One lysine, at the end of a helix, sits in the middle of this binding site, with arginines and a few hydrophobic side chains around it. The target is the acetolactate synthase 2 small subunit from Kangiellaceae, and the binder is an antibody Fv. Every structure and outcome here comes from a predictive model, and nothing has been measured.

Target sequence: MSRTSNIKIIAKNSLGSLERILRLVRHRGFEVSYFEANSYDIEDGLAITMQVTGERQESNLFHQLYKLVDVIEVNLNSHQKVRSCLGND

Starting binder: VH: QVQLVQSGAEVKKPGSSVKVSCKASGGSFSNHGYSWVRQAPGQGLEWMGGIALRLGRINYAQKFQGRVTITADESTSTAYMELSSLRSEDTAVYYCARSIYDEELQRVDLNDGMAIWGQGTTVTVSS VL: QSALTQPASVSASPGQSITISCTGTSSDEDLGDDVSWYQQHPGKAPKLLIFDVSERPSGVSHRFSGSKSGNTASLTISGLQAEDEADYYCASEDDSFNLVFGTGTKVTVL

Binder residues carry HC or LC for heavy or light chain, numbered sequentially along each chain; unprefixed residues belong to the target. At the start, that lysine, Lys67, forms salt bridges with LC Asp34 and LC Glu93, while the backbone of CDR-H3 hydrogen-bonds to the backbone of Lys67 and Val69. Each design is compared with the parent sequence, meaning the best so far.

## Design 1

What do HC Arg107Thr and LC Gly32Arg do to affinity for the target?

Prediction: They lower it sharply.

In CDR-H3, HC Arg107 hydrogen-bonds to Gln64. The shorter threonine still rests against Lys67 and Leu68 but loses that bond. In CDR-L1, the new arginine meets Asn60 and His63, while LC Asp33 gives up its salt bridge to Arg28. Either swap could be responsible.

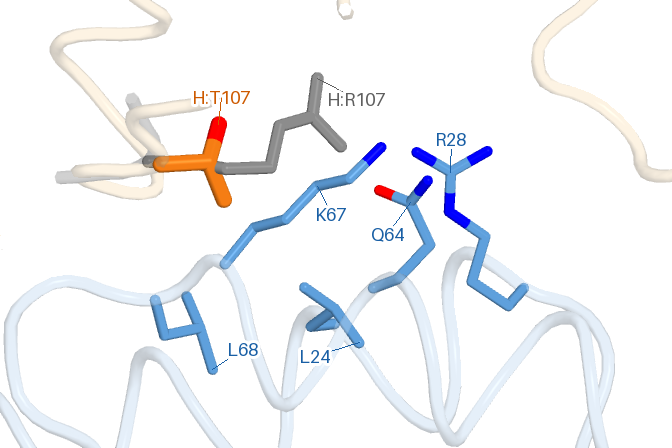
HC Arg107Thr, with the old side chain gray, the new one orange, and target residues including Gln64, Lys67 and Leu68 blue. Dashes in these pictures mark polar contacts in a single prediction; only those that persist from model to model count as bonds in the text.

## Design 2

Should the pairing of HC Leu55Ser and HC Leu110Lys be avoided?

Prediction: Yes, modelled binding drops steeply.

HC Leu55, in CDR-H2, lies against Lys67 and Val69, whereas HC Leu110 has no lasting contact. The variant cannot be placed reliably on the target. Losing hydrophobic contact and adding positive charge near a basic site are both plausible causes.

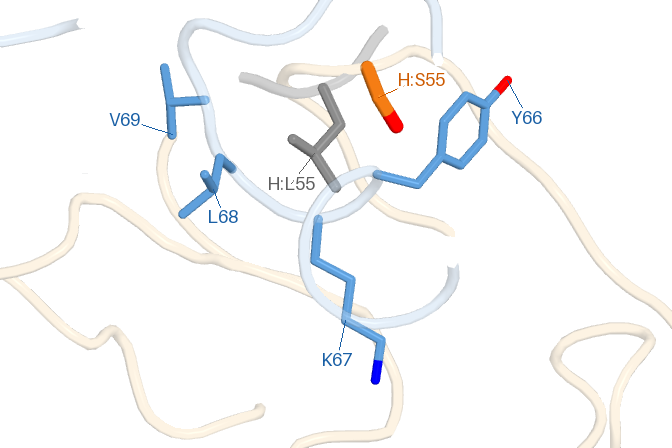
HC Leu55Ser beside target Tyr66, Lys67, Leu68 and Val69.

## Design 3

How would HC Gly56Asp and HC Asp109Glu change the interaction?

Prediction: They would strengthen it, and both join the parent sequence.

HC Asp109 only grazes Lys67, but glutamate, one methylene longer, forms a salt bridge with it. HC position 56 makes no stable contact before or after. The extra reach is the likelier explanation, though neither swap is tested alone.

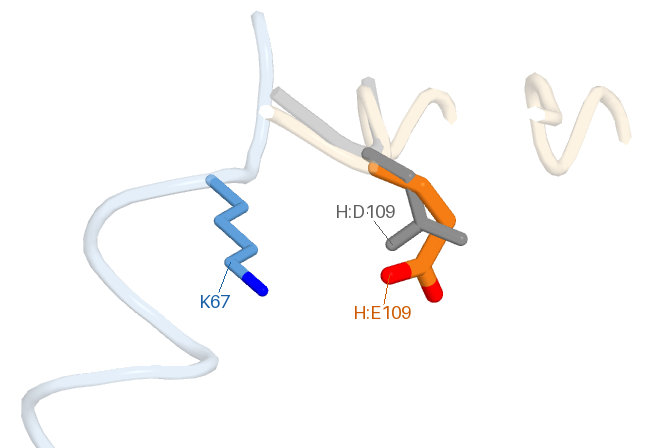
HC Asp109Glu beside target Lys67.

## Design 4

Does the variant with HC Leu105Tyr and HC Arg107Glu bind more tightly than the parent sequence?

Prediction: No, much less tightly.

The tyrosine extends this CDR-H3 position's contact from Arg23 to Leu24 and His27. Glutamate removes a positive charge close to Arg28, which sounds helpful, but the Gln64 hydrogen bond disappears. Design 1 shares that loss, suggesting that the bond matters more than the repulsion.

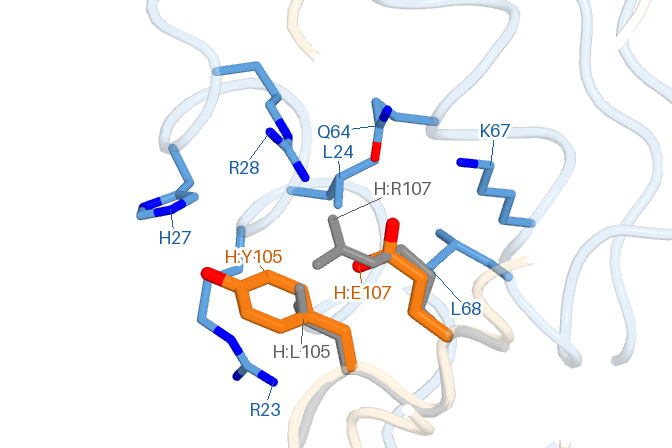
HC Leu105Tyr and HC Arg107Glu among target Arg23, His27, Arg28 and Gln64.

## Design 5

Does LC Leu99Gly reduce affinity?

Prediction: No, affinity seems to increase, and the swap is carried forward.

Neither residue at this CDR-L3 position holds a contact with the target. Elsewhere, LC Asp95 gains a backbone hydrogen bond to His63, and HC Leu55 meets Arg83. Glycine may let the loop settle differently, an indirect effect.

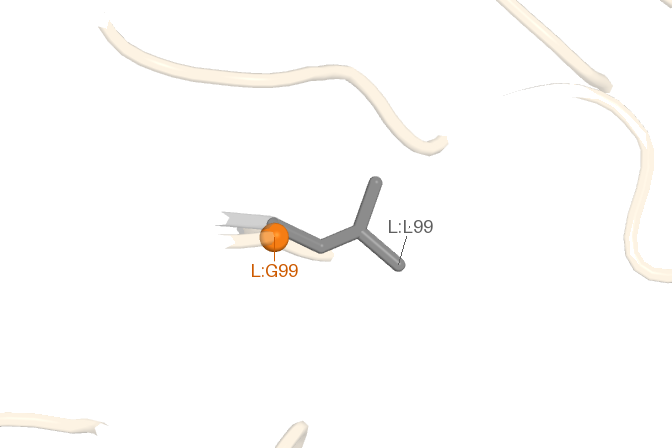
LC Leu99Gly, with the old binder overlaid on the new pose and no target residue near enough to draw.

## Design 6

What do HC Ser99Gly, HC Val108Ile, HC Ala115Asp and LC Phe97His do to affinity?

Prediction: Nothing meaningful; computed affinity holds steady, and the parent sequence stays.

HC Ile108 keeps the main-chain bond to Lys67 and adds contact with Val69, while the other two CDR-H3 positions stay out of the interface. In CDR-L3, histidine covers Phe62, His63 and Tyr66 as phenylalanine does, but misses Lys67. Small gains and losses may cancel.

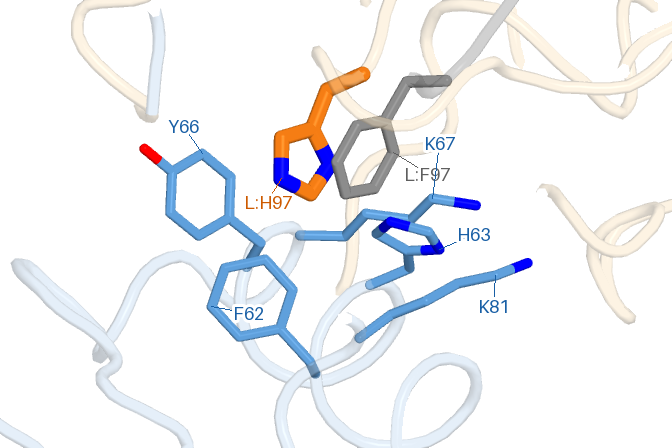
LC Phe97His beside target Phe62, His63, Tyr66 and Lys67.

## Design 7

Should we steer clear of HC Arg107Trp with LC Asp95Gln?

Prediction: Not necessarily; the pair is neutral and is not kept.

Tryptophan lies against Leu24, Lys67 and Leu68 and hydrogen-bonds to the Gln64 backbone. In CDR-L3, the glutamine variant loses the backbone bond to His63. HC position 107 apparently can do without a positive charge if it still reaches Gln64.

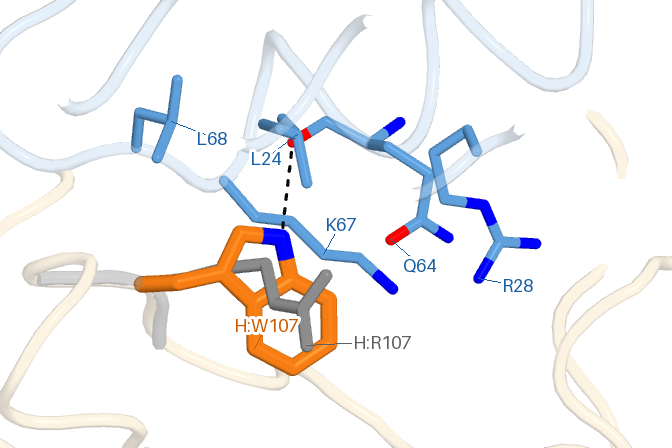
HC Arg107Trp among target Leu24, Gln64, Lys67 and Leu68.

## Design 8

How would LC Phe97Asn alone change the interaction?

Prediction: It likely wouldn't, so phenylalanine remains.

Asparagine gives up the ring's packing against Phe62, His63 and Lys67, keeps Tyr66, and hydrogen-bonds to His63 and Lys81. Polar bonds seem able to substitute for aromatic surface on this mixed patch.

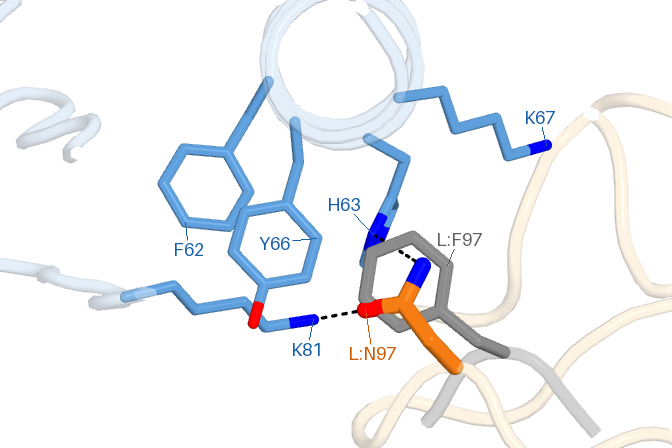
LC Phe97Asn beside target His63, Tyr66 and Lys81.

## Design 9

With HC Arg57Leu, HC Tyr101Leu, LC Asp94Leu and LC Phe97Thr, does the binder hold on more tightly than the parent sequence?

Prediction: No, far less tightly.

In the parent sequence, HC Arg57 of CDR-H2 hydrogen-bonds to Tyr66, and both it and LC Phe97 press against that residue. HC Tyr101 and LC Asp94 merely brush Val69 and His63, respectively. The variant has no dependable pose, so blaming the two changes around Tyr66 is only a guess.

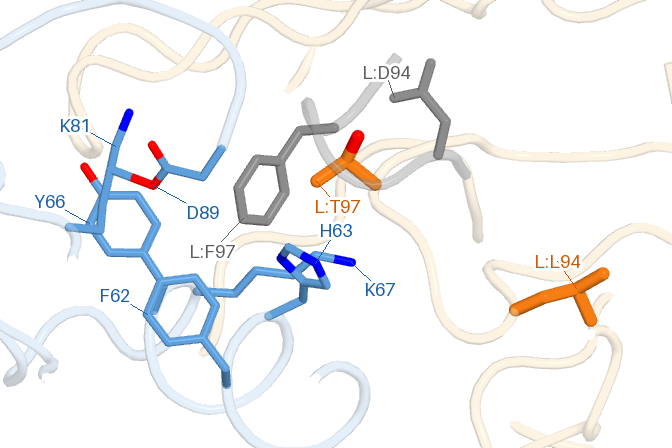
LC Phe97Thr and LC Asp94Leu near target Phe62, His63 and Tyr66.

## Design 10

Do HC Leu55Phe, HC Asp56Asn, LC Asp33Ser and LC Asp34Glu reduce affinity?

Prediction: Yes, affinity seems to decrease.

Phenylalanine keeps contact with Lys67 but trades Arg83 for Leu68, and HC position 56 stays peripheral. In CDR-L1, serine hydrogen-bonds to Asn60, and glutamate pairs with Lys67 where the parent's aspartate pairs with Arg28. Removing two negative charges may hurt against so basic a site, but the four effects cannot be separated.

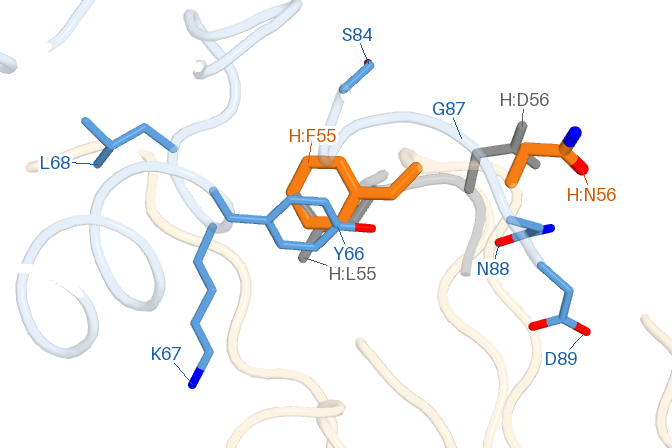
HC Leu55Phe and HC Asp56Asn near target Lys67, Leu68, Ser84 and Asn88.

## Design 11

What does HC Leu55Trp by itself do to affinity?

Prediction: It lowers it greatly.

Tryptophan keeps Lys67, loses Arg83, and both touches Tyr66 and bonds to its backbone. New hydrogen bonds even appear from HC Arg54 to Val69 and from HC Gln106 to Arg20. These contacts do not explain the drop; perhaps the bulky ring fits poorly.

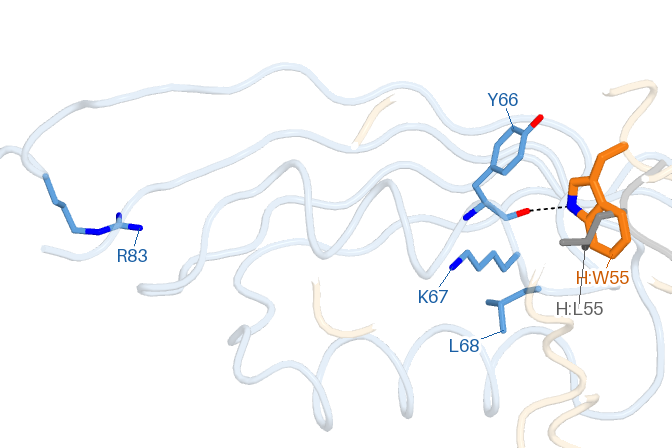
HC Leu55Trp beside target Tyr66, Lys67 and Arg83.

## Design 12

Is HC Leu55Asp a swap to avoid?

Prediction: Yes, expected binding falls a long way.

Leucine nestles against Lys67 and Arg83, whereas aspartate only skims the stretch from Tyr66 to Val69. HC Arg57 also loses its bond to Tyr66. Even beside two basic residues, this position seems to need nonpolar surface; remember that lysine and arginine have long hydrocarbon stems.

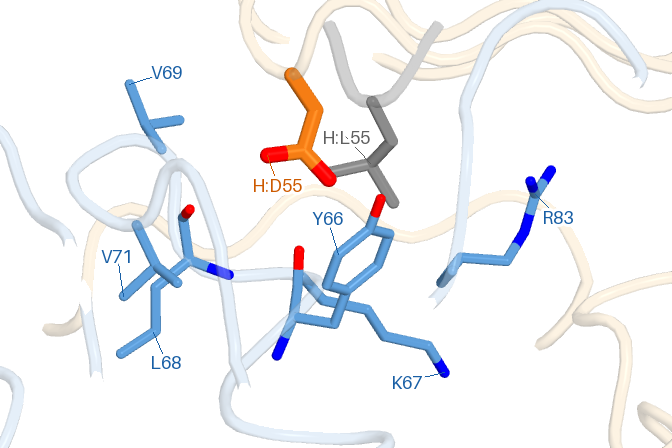
HC Leu55Asp beside target Tyr66, Lys67, Val69 and Arg83.

## Design 13

How would HC Ser30Arg, HC Arg107Lys, LC Gly32Tyr and LC Phe97Tyr change the interaction?

Prediction: They would strengthen it, and all four enter the parent sequence.

HC Lys107 keeps the Gln64 bond and adds contact with Leu24, though it remains near Arg28. LC Tyr32 covers Asn60 and His63, where glycine has no steady contact. LC Tyr97 combines packing with hydrogen bonds to Lys81 and the His63 backbone. HC position 30, in CDR-H1, stays unengaged. The three interface swaps may all contribute, but none is isolated.

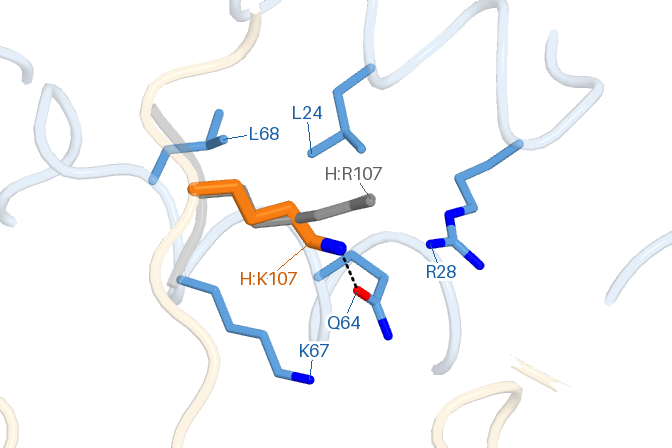
HC Arg107Lys among target Leu24, Arg28, Gln64, Lys67 and Leu68.

## Design 14

Does the variant carrying HC Arg54Val and LC Asp94Asn bind more tightly than the parent sequence?

Prediction: No, about as tightly, and neither swap is kept.

In CDR-H2, valine leans on Val69 as arginine does. In CDR-L3, asparagine, like aspartate, hardly reaches His63. Neither original charge appears essential.

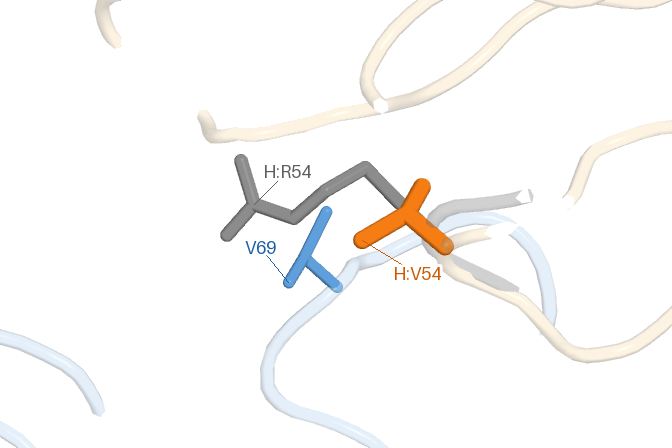
HC Arg54Val beside target Val69.

## Design 15

Do HC Leu55Tyr and LC Tyr32Arg reduce affinity?

Prediction: Yes, it seems to fall.

HC Tyr55 bonds to the Lys67 backbone and touches Arg83, but loses leucine's Val69 contact and backbone bond to Arg83. LC Arg32 bonds to Asn60 and still meets His63, while LC Asp33 loses its Arg28 salt bridge, just as in Design 1. Both swaps are plausible culprits.

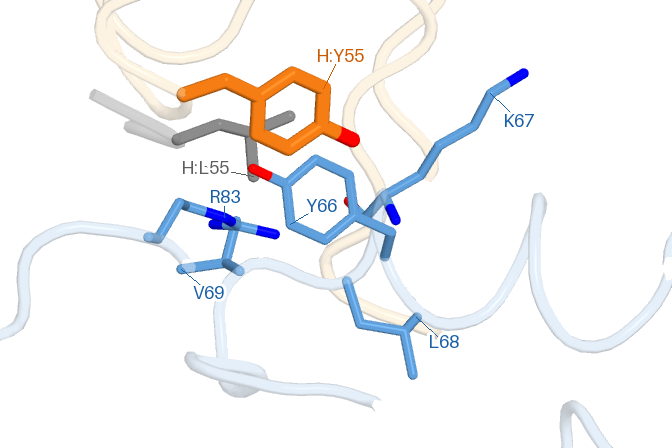
HC Leu55Tyr beside target Lys67, Val69 and Arg83.

## What the target wants

Design 13 is the best overall, with predicted binding far better than the start. It carries HC Ser30Arg, HC Gly56Asp, HC Arg107Lys, HC Asp109Glu, LC Gly32Tyr, LC Phe97Tyr and LC Leu99Gly.

Final binder: VH: QVQLVQSGAEVKKPGSSVKVSCKASGGSFRNHGYSWVRQAPGQGLEWMGGIALRLDRINYAQKFQGRVTITADESTSTAYMELSSLRSEDTAVYYCARSIYDEELQKVELNDGMAIWGQGTTVTVSS VL: QSALTQPASVSASPGQSITISCTGTSSDEDLYDDVSWYQQHPGKAPKLLIFDVSERPSGVSHRFSGSKSGNTASLTISGLQAEDEADYYCASEDDSYNGVFGTGTKVTVL

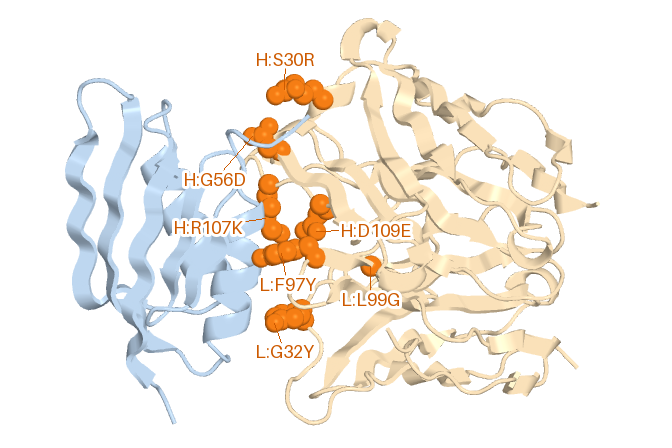
The final complex, with the target pale blue, the binder pale orange, and side chains that differ from the start as orange spheres.

The predictions favor acidic side chains that reach the target's positive charges. HC Glu109, LC Asp34 and LC Glu93 surround Lys67, while HC Glu104 pairs with Arg23, HC Asp56 with Arg83, and LC Asp33 with Arg28 and Arg56. Backbone bonds from HC Gln106 and HC Val108 anchor CDR-H3 to Val69 and Lys67.

They also favor leucine at HC 55 and, at HC 107, a long hydrogen-bond donor that reaches Gln64. Tyrosines at LC 32 and LC 97 suit the surface around His63, although LC 97 also tolerates asparagine or histidine. Glycine at LC 99 appears to help indirectly.

The clearest swaps to avoid are tryptophan and aspartate at HC 55, each costly alone. On weaker evidence from combined swaps, the predictions also disfavor serine, phenylalanine or tyrosine there, threonine or glutamate at HC 107, and arginine at LC 32.